Fitting a minibinder to a salmonid chemokine

This site posed two chemical problems at once. The target, a chemokine interleukin-8-like domain-containing protein from Salmoninae, offered a greasy N-terminal helix that called for close nonpolar contact. Beyond it lay loops and strands rich in arginine and lysine, where charges and exposed backbone needed polar partners. The binder, 78 residues forming two helices joined by a loop, had to serve both surfaces.

Target sequence: MKCVIKCYSFCLLFLTAFLMHRRQRCLCLKTRDRVNSSNIVQSTVHQRSAMCDHVEIVVKLKIPSKHICLNPDSKMGRRIQTKWNLKN

Starting binder: SREEMIKEVEEAIIEANKLFIAAIENLNAQYRELSANTADDDDKEELFKDYMMILKAIIILHKDFMKFLKRKKRELEA

In silico complex, binder last:
């Protein structure tokens, strides 16, 4: 019985470890280079930090209403960063 | 002895249920943390699908393991 319970325990640990592989310290996994600027209702620029070693740009879209990440090195990303930095 | 073997299977059933509950709690805690640290809603949806796939696999594994243990107990009691 001890052998089969140890095998079961290892199977559970293996399955739960799959999500650990997706552990991310940054807010953005994937980025887009561009969206329709008239569809952006809010932009937030997150500077480099201990949690994430690069700039992250989160925008809220009007249609569909959702948050997406923009590439900070894209033309649109650099423009948003410039505007953000002038306000702060 | 046969009686000792039956006792061991009963203890294994109890332990398997404890391990299952702990695995579900661990998976749920991981999912909550990962989801909270994901800003892109499309990425959140993909994470949720991965979480559901793993949760389903754990439930199926536990169900089949419990069937095995209960069958073993019945064989020993016969």
């Amino acid at each position: 019985m001890k052998c089969v319970i140890k095998c079961y325990s290892f199977c559970l640990l293996f399955l739960t470890a799959f999500l650990m592989h997706r552990r991310q310290r940054c807010l953005c996994l994937k980025t887009r280079d561009r969206v329709n600027s008239s569809n952006i209702v809010q932009s937030t620029v997150h500077q480099r930090s201990a949690m994430c070693d690069h700039v992250e740009i989160v925008v809220k879209l009007k249609i569909p209403s959702k948050h997406i990440c923009l590439n900070p090195d894209s033309k649109m990303g650099r423009r948003i960063q410039t505007k953000w930095n002038l306000k702060n | 002895s046969r009686e000792e073997m039956i006792k061991e299977v009963e203890e294994a059933i109890i332990e398997a249920n404890k391990l299952f509950i702990a695995a579900i709690e661990n998976l749920n805690a991981q999912y909550r943390e990962l989801s909270a640290n994901t800003a892109d809603d499309d990425d959140k949806e993909e994470l949720f699908k991965d979480y559901m796939m793993i949760l389903k696999a754990i439930i199926i594994l536990h169900k089949d393991f419990m069937k095995f243990l209960k069958r073993k107990k019945r064989e020993l009691e016969a």

All structures and effects on binding described here were computed, and none has been tested by experiment. Each step was made on the best design up to that point, the current lead.

The first step was Phe68Tyr, in the binder's second helix. Against the starting design, the variant was predicted to tie on affinity. Phenylalanine had only grazed the target's Val4, and tyrosine grazed Met1 and Val4. So marginal a contact probably gave the added hydroxyl little to do, and the edit was dropped.

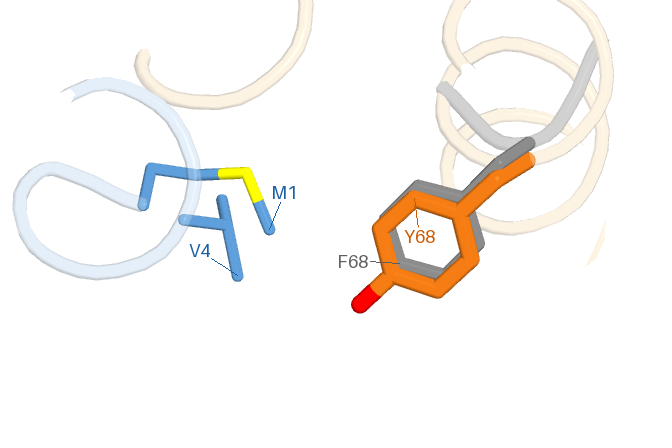
Phe68Tyr beside target Met1 and Val4, with the old side chain in gray, the new one in orange and target residues in blue. Each close-up shows one of several predicted models, with close polar atoms joined by dashes; the discussion ignores those that don't recur across predictions.

Next came Ala16Tyr, in the first helix, and the variant was predicted to bind far more weakly than the current lead. The alanine had rested against the target's Tyr8. With tyrosine, no reliable binding arrangement emerged, so there were no new contacts to interpret. Most likely the large ring could not fit where a methyl group had. Alanine stayed.

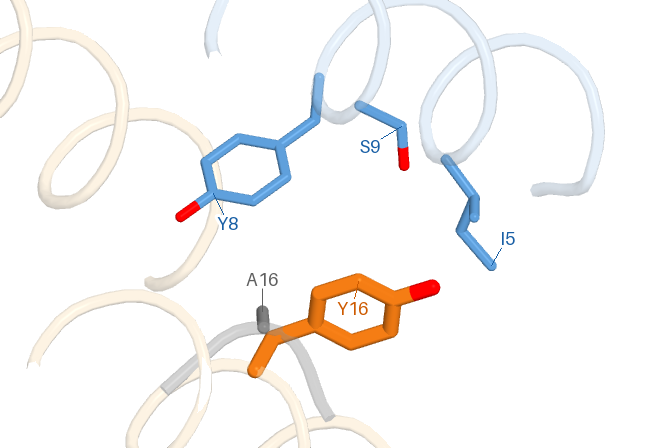
Ala16Tyr with target Ile5, Tyr8 and Ser9.

Taken on its own, Ile54Val in the second helix appeared neutral for predicted binding. Isoleucine had touched the target's Leu15, Phe18 and Leu19, whereas valine, a carbon shorter, let go of Leu19. The remaining nonpolar contact was apparently enough, but isoleucine was retained.

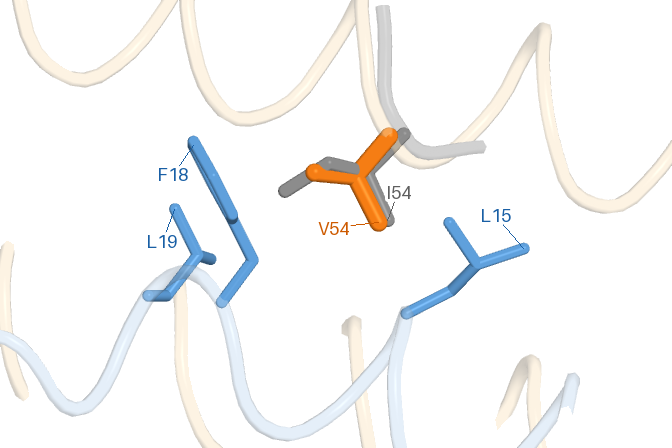
Ile54Val with target Leu15, Phe18 and Leu19.

The fourth step combined Asp40Ser in the loop with Glu46Asp in the second helix. Against the current lead, this variant won on predicted affinity. Asp40 had hydrogen-bonded to the backbone of the target's Cys69, and serine instead nestled against Ile68 and Cys69. Asp46 kept the salt bridge to the target's Lys30 and also lay against that residue. Elsewhere, binder Asp43 gained a hydrogen bond to the backbone of target Leu29, and binder Leu47 reached target Leu19, while binder Lys72 slipped from target Met1. Shorter side chains may have let this end sit closer, though neither edit could be credited alone. Both were carried forward.

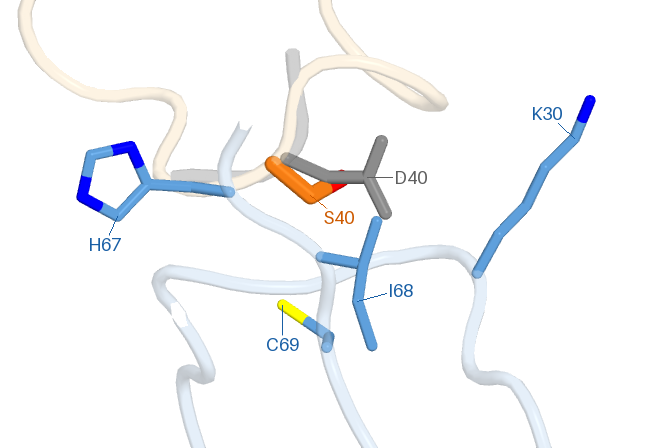
Asp40Ser with target Lys30, His67, Ile68 and Cys69.

With Lys72Tyr, late in the second helix, the variant and the current lead were expected to bind about equally. Lysine now only brushed the target's Met1, and tyrosine made fuller contact. Covering the very end of the target chain seemed to be worth little, and the edit was left behind.

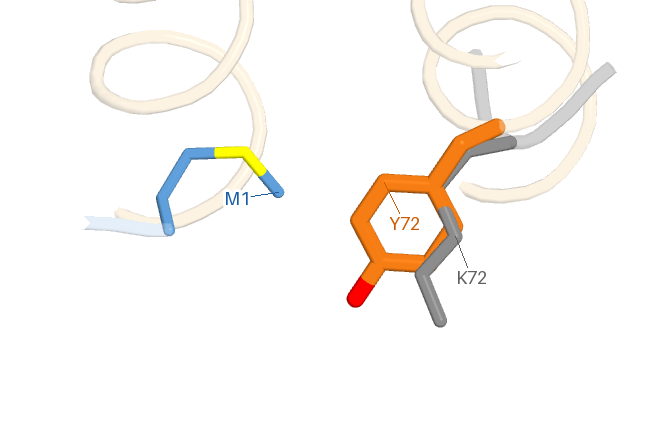
Lys72Tyr with target Met1.

Leu34Met, toward the end of the first helix, also appeared neutral in the model. Leucine had lain against the target's Leu19 and Arg23. The more flexible methionine added Arg22, but binder Leu47 lost target Leu19. Gain and loss may have cancelled, and leucine stayed.

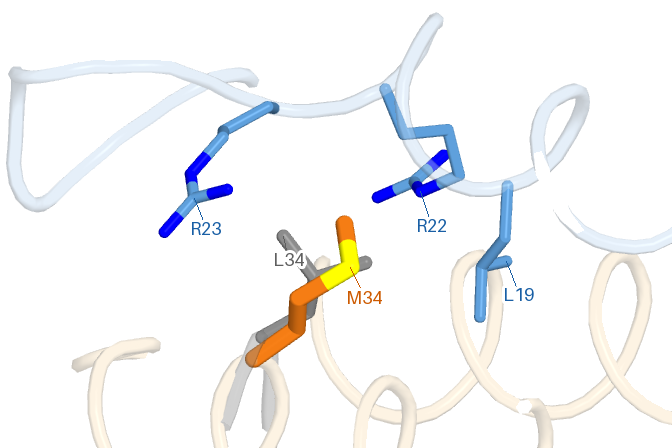
Leu34Met with target Leu19, Arg22 and Arg23.

Against the current lead, the loop edit Ser40Phe lost on predicted affinity. Where serine had touched the target's Ile68 and Cys69, phenylalanine spread across Leu27, Val58, His67 and Cys69. The binder's neighboring Ala39 meanwhile lost its contacts with target Leu27 and Val58, including a backbone hydrogen bond to Leu27. The ring probably made room for itself by unseating the loop, and serine was kept.

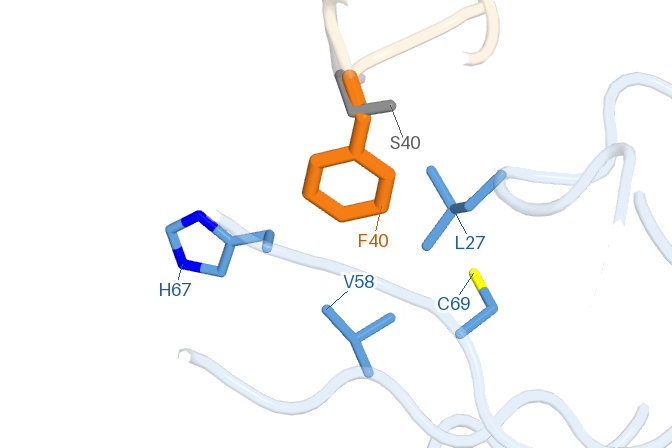
Ser40Phe with target Leu27, Val58, His67 and Cys69, the old binder superimposed on the new pose.

For Leu61Val, in the second helix, the model had variant and lead binding much the same. Both side chains touched the target's Tyr8 and Cys11, which suggested that a smaller aliphatic group could do the same job. The lead was unchanged.

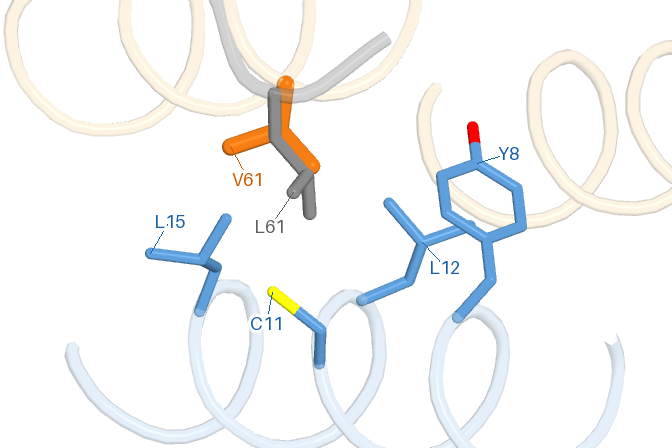
Leu61Val with target Tyr8, Cys11, Leu12 and Leu15.

Taken together, Glu8Val and Leu34Ala, both in the first helix, appeared to leave predicted binding where it was. Valine touched the target's Met1 as glutamate had, while alanine gave up leucine's contacts with target Leu19 and Arg23 and found no lasting replacement. Binder Val9 and Glu15 also lost target Met1 and Ile5, respectively. The contacts did not explain why these losses cost so little, and one edit could have masked the other. Neither was kept.

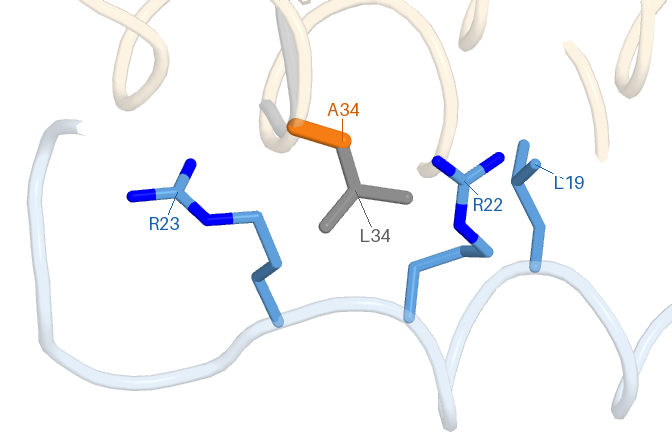
Leu34Ala with target Leu19, Arg22 and Arg23.

Glu15Gln, in the first helix, tied with the current lead on computed affinity. Either residue leaned on the target's Ile5, a contact that presumably used the side chain's carbons and had no need of its charge. Binder Ala39 lost touch with target Val58, without evident cost. Glutamate remained.

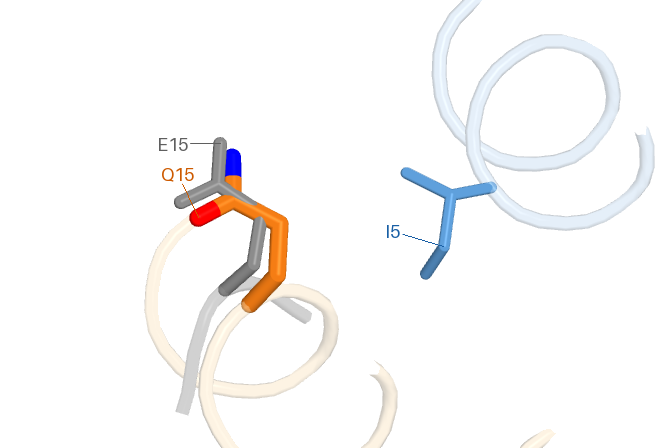
Glu15Gln with target Ile5.

Further along that helix, the Ala23Ser variant was predicted to bind about as well as the lead. Serine met the target's Leu12 just as alanine had. A small hydroxyl seemed tolerable beside this nonpolar residue, but it brought no advantage and was not adopted.

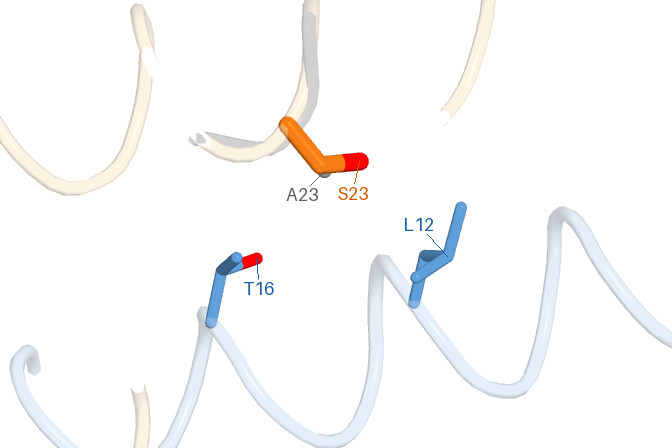
Ala23Ser with target Leu12 and Thr16.

Taken on its own, Gln30Asn in the first helix appeared to favor binding in the model. Glutamine had hydrogen-bonded to the backbone of the target's Thr16, whereas the shorter asparagine lay against Met20. Around it, binder Asn26 gained a hydrogen bond to target Thr16, binder Asp50 gained one to target His21, and binder Leu34 reached target Met20. Binder Ala39 and Leu61 lost contact with target Val58 and Cys11, respectively. The benefit plausibly came from the neighborhood settling around a shorter amide, and this variant became the current lead.

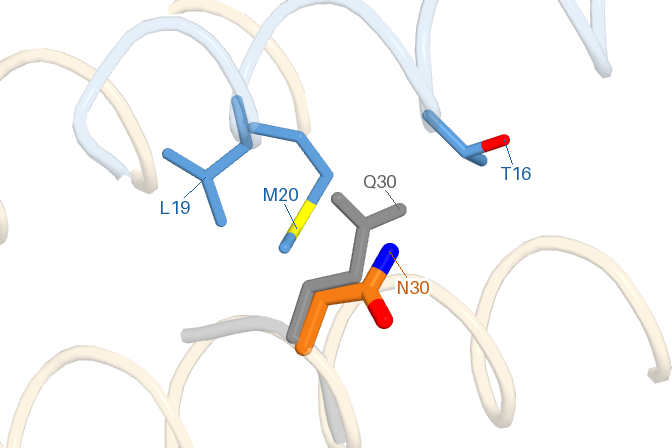
Gln30Asn with target Thr16, Leu19 and Met20.

Against that lead, Asp41Gly at the start of the second helix lost heavily on predicted affinity. Aspartate had lain against the target's Lys66 and hydrogen-bonded to the backbone of His67 through both its side chain and its main chain. Glycine kept only the main-chain bond. The binder's new Asn26 and Asp50 hydrogen bonds vanished too, as did its Ser40 contact with target Cys69. Gains elsewhere, including a salt bridge from binder Asp42 to target Lys66, did not compensate. The aspartate probably fastened the binder to the strand, and glycine's flexibility may have compounded its loss. Asp41 stayed.

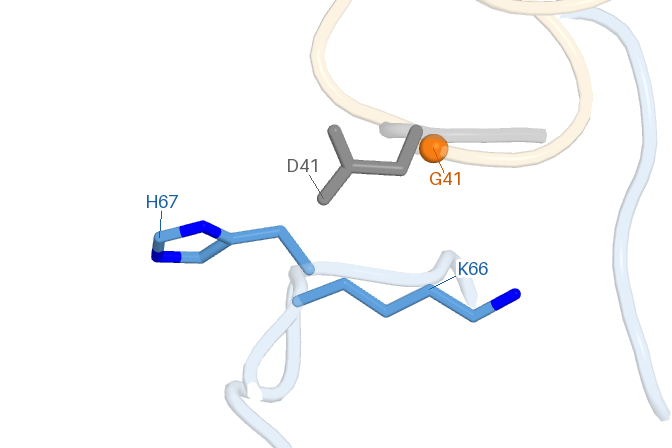
Asp41Gly with target Lys66 and His67.

Glu8Tyr, early in the first helix, gave a variant expected to bind like the current lead. Tyrosine touched the target's Met1, as glutamate and valine had, so this position seemed largely indifferent to side-chain chemistry. The edit was set aside.

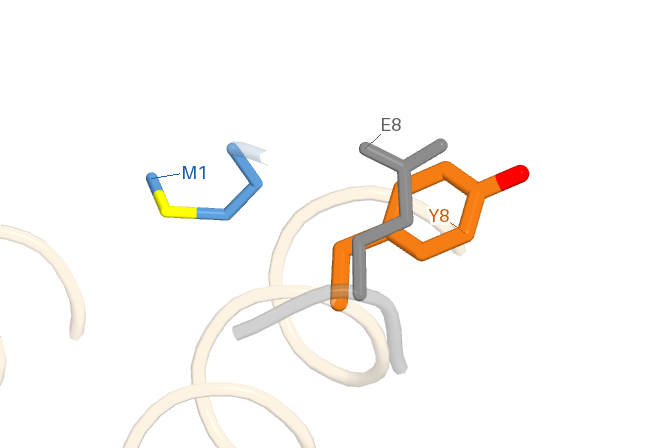
Glu8Tyr with target Met1.

The loop edit Ala39Val, taken alone, appeared to favor predicted binding. Alanine had touched the target's Leu27 and shared a backbone hydrogen bond with it. Valine gave these up for contact with target Val58, and binder Asp42 came to lie against target Ile68. Binder Ser40 left target Ile68 and Cys69, and binder Asn26 lost its bond to target Thr16. A branched nonpolar group may have suited Val58 better, although with so many losses the contacts explained the result only in part. The edit was carried forward.

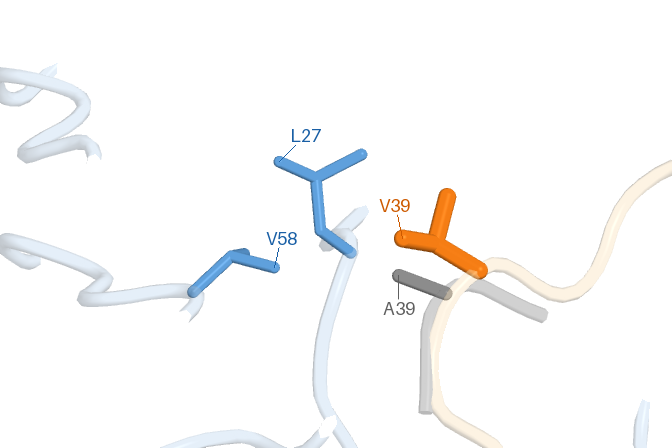
Ala39Val with target Leu27 and Val58.

Against the current lead, Ala57Gly in the second helix tied on modeled affinity. Removing the methyl group ended the contact with the target's Leu15, while binder Tyr31 picked up target Leu19. The methyl was apparently dispensable, perhaps because other binder residues also covered Leu15. Alanine was retained.

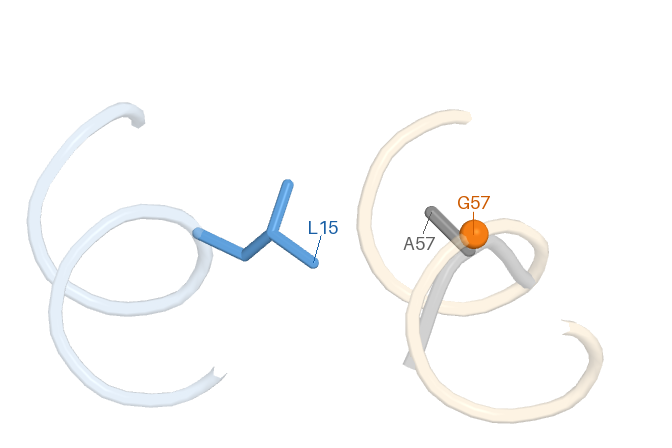
Ala57Gly with target Leu15.

With Leu19Ile, in the binder's first helix, variant and lead were again predicted to bind alike. Both isomers touched the target's Tyr8 and Ser9. Binder Leu61 gained target Leu12 as binder Ala57 lost target Leu15, suggesting an even exchange of nonpolar contact. Leucine stayed.

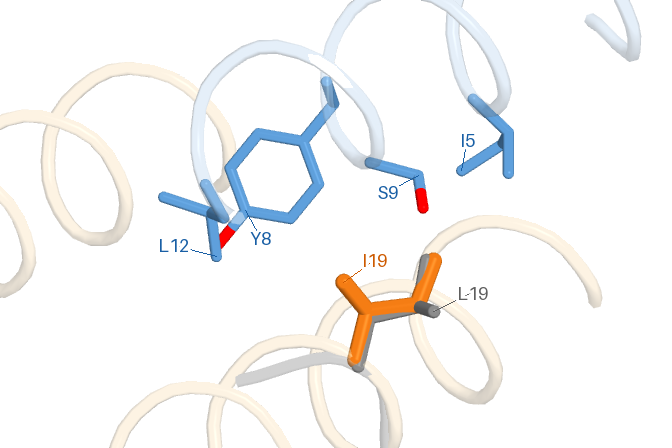
Leu19Ile with target Ile5, Tyr8, Ser9 and Leu12.

The best design overall therefore carried Gln30Asn, Ala39Val, Asp40Ser and Glu46Asp. It was predicted to bind far better than the start, with a confidently modeled interface.

Final binder: SREEMIKEVEEAIIEANKLFIAAIENLNANYRELSANTVSDDDKEDLFKDYMMILKAIIILHKDFMKFLKRKKRELEA

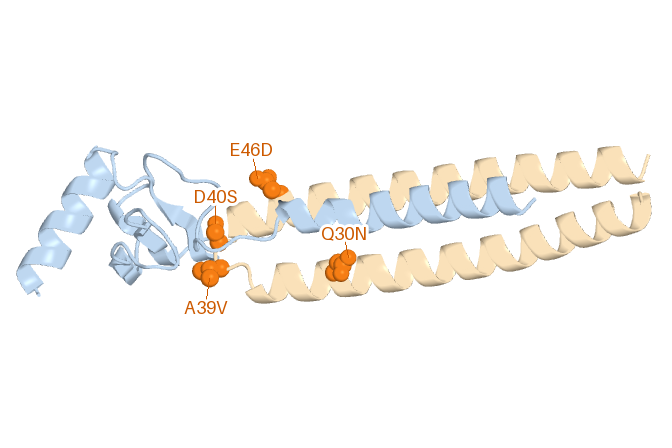
The final complex, with the target in pale blue, the binder in pale orange and side chains that differ from the start as orange spheres.

Along the target's helix, the predictions favor a continuous, mostly nonpolar face. In the final model, binder Ala16, Leu19, Leu61 and Phe65 surrounded target Tyr8, and binder His62 hydrogen-bonded to it. Binder Ala23, Leu27, Leu47, Ile54 and Ile58 covered the patch formed by target Leu12, Leu15, Phe18 and Leu19. Conservative swaps on this face were tolerated without gain, and aromatic edits near target Met1 added nothing. At binder position 30 the predictions prefer asparagine, which in the final model both touched target Met20 and bonded to the backbone of Thr16.

At the basic end of the site, the favored design has short acidic side chains. Binder Asp41 held the backbone of target His67, and binder Asp43 that of Leu29 and Lys30. Binder Asp42, Asp46 and Asp50 paired with target Arg32, Lys30 and Arg22, respectively, and binder Glu33 with Arg23. Of these, only Asp41 was tested by removing its side chain. In the binder's loop, the predictions favor valine at 39, against target Val58, and a small residue at 40, where serine arrived together with Asp46. They argue against a bulky ring at binder position 16 or 40, and against stripping Asp41 to glycine.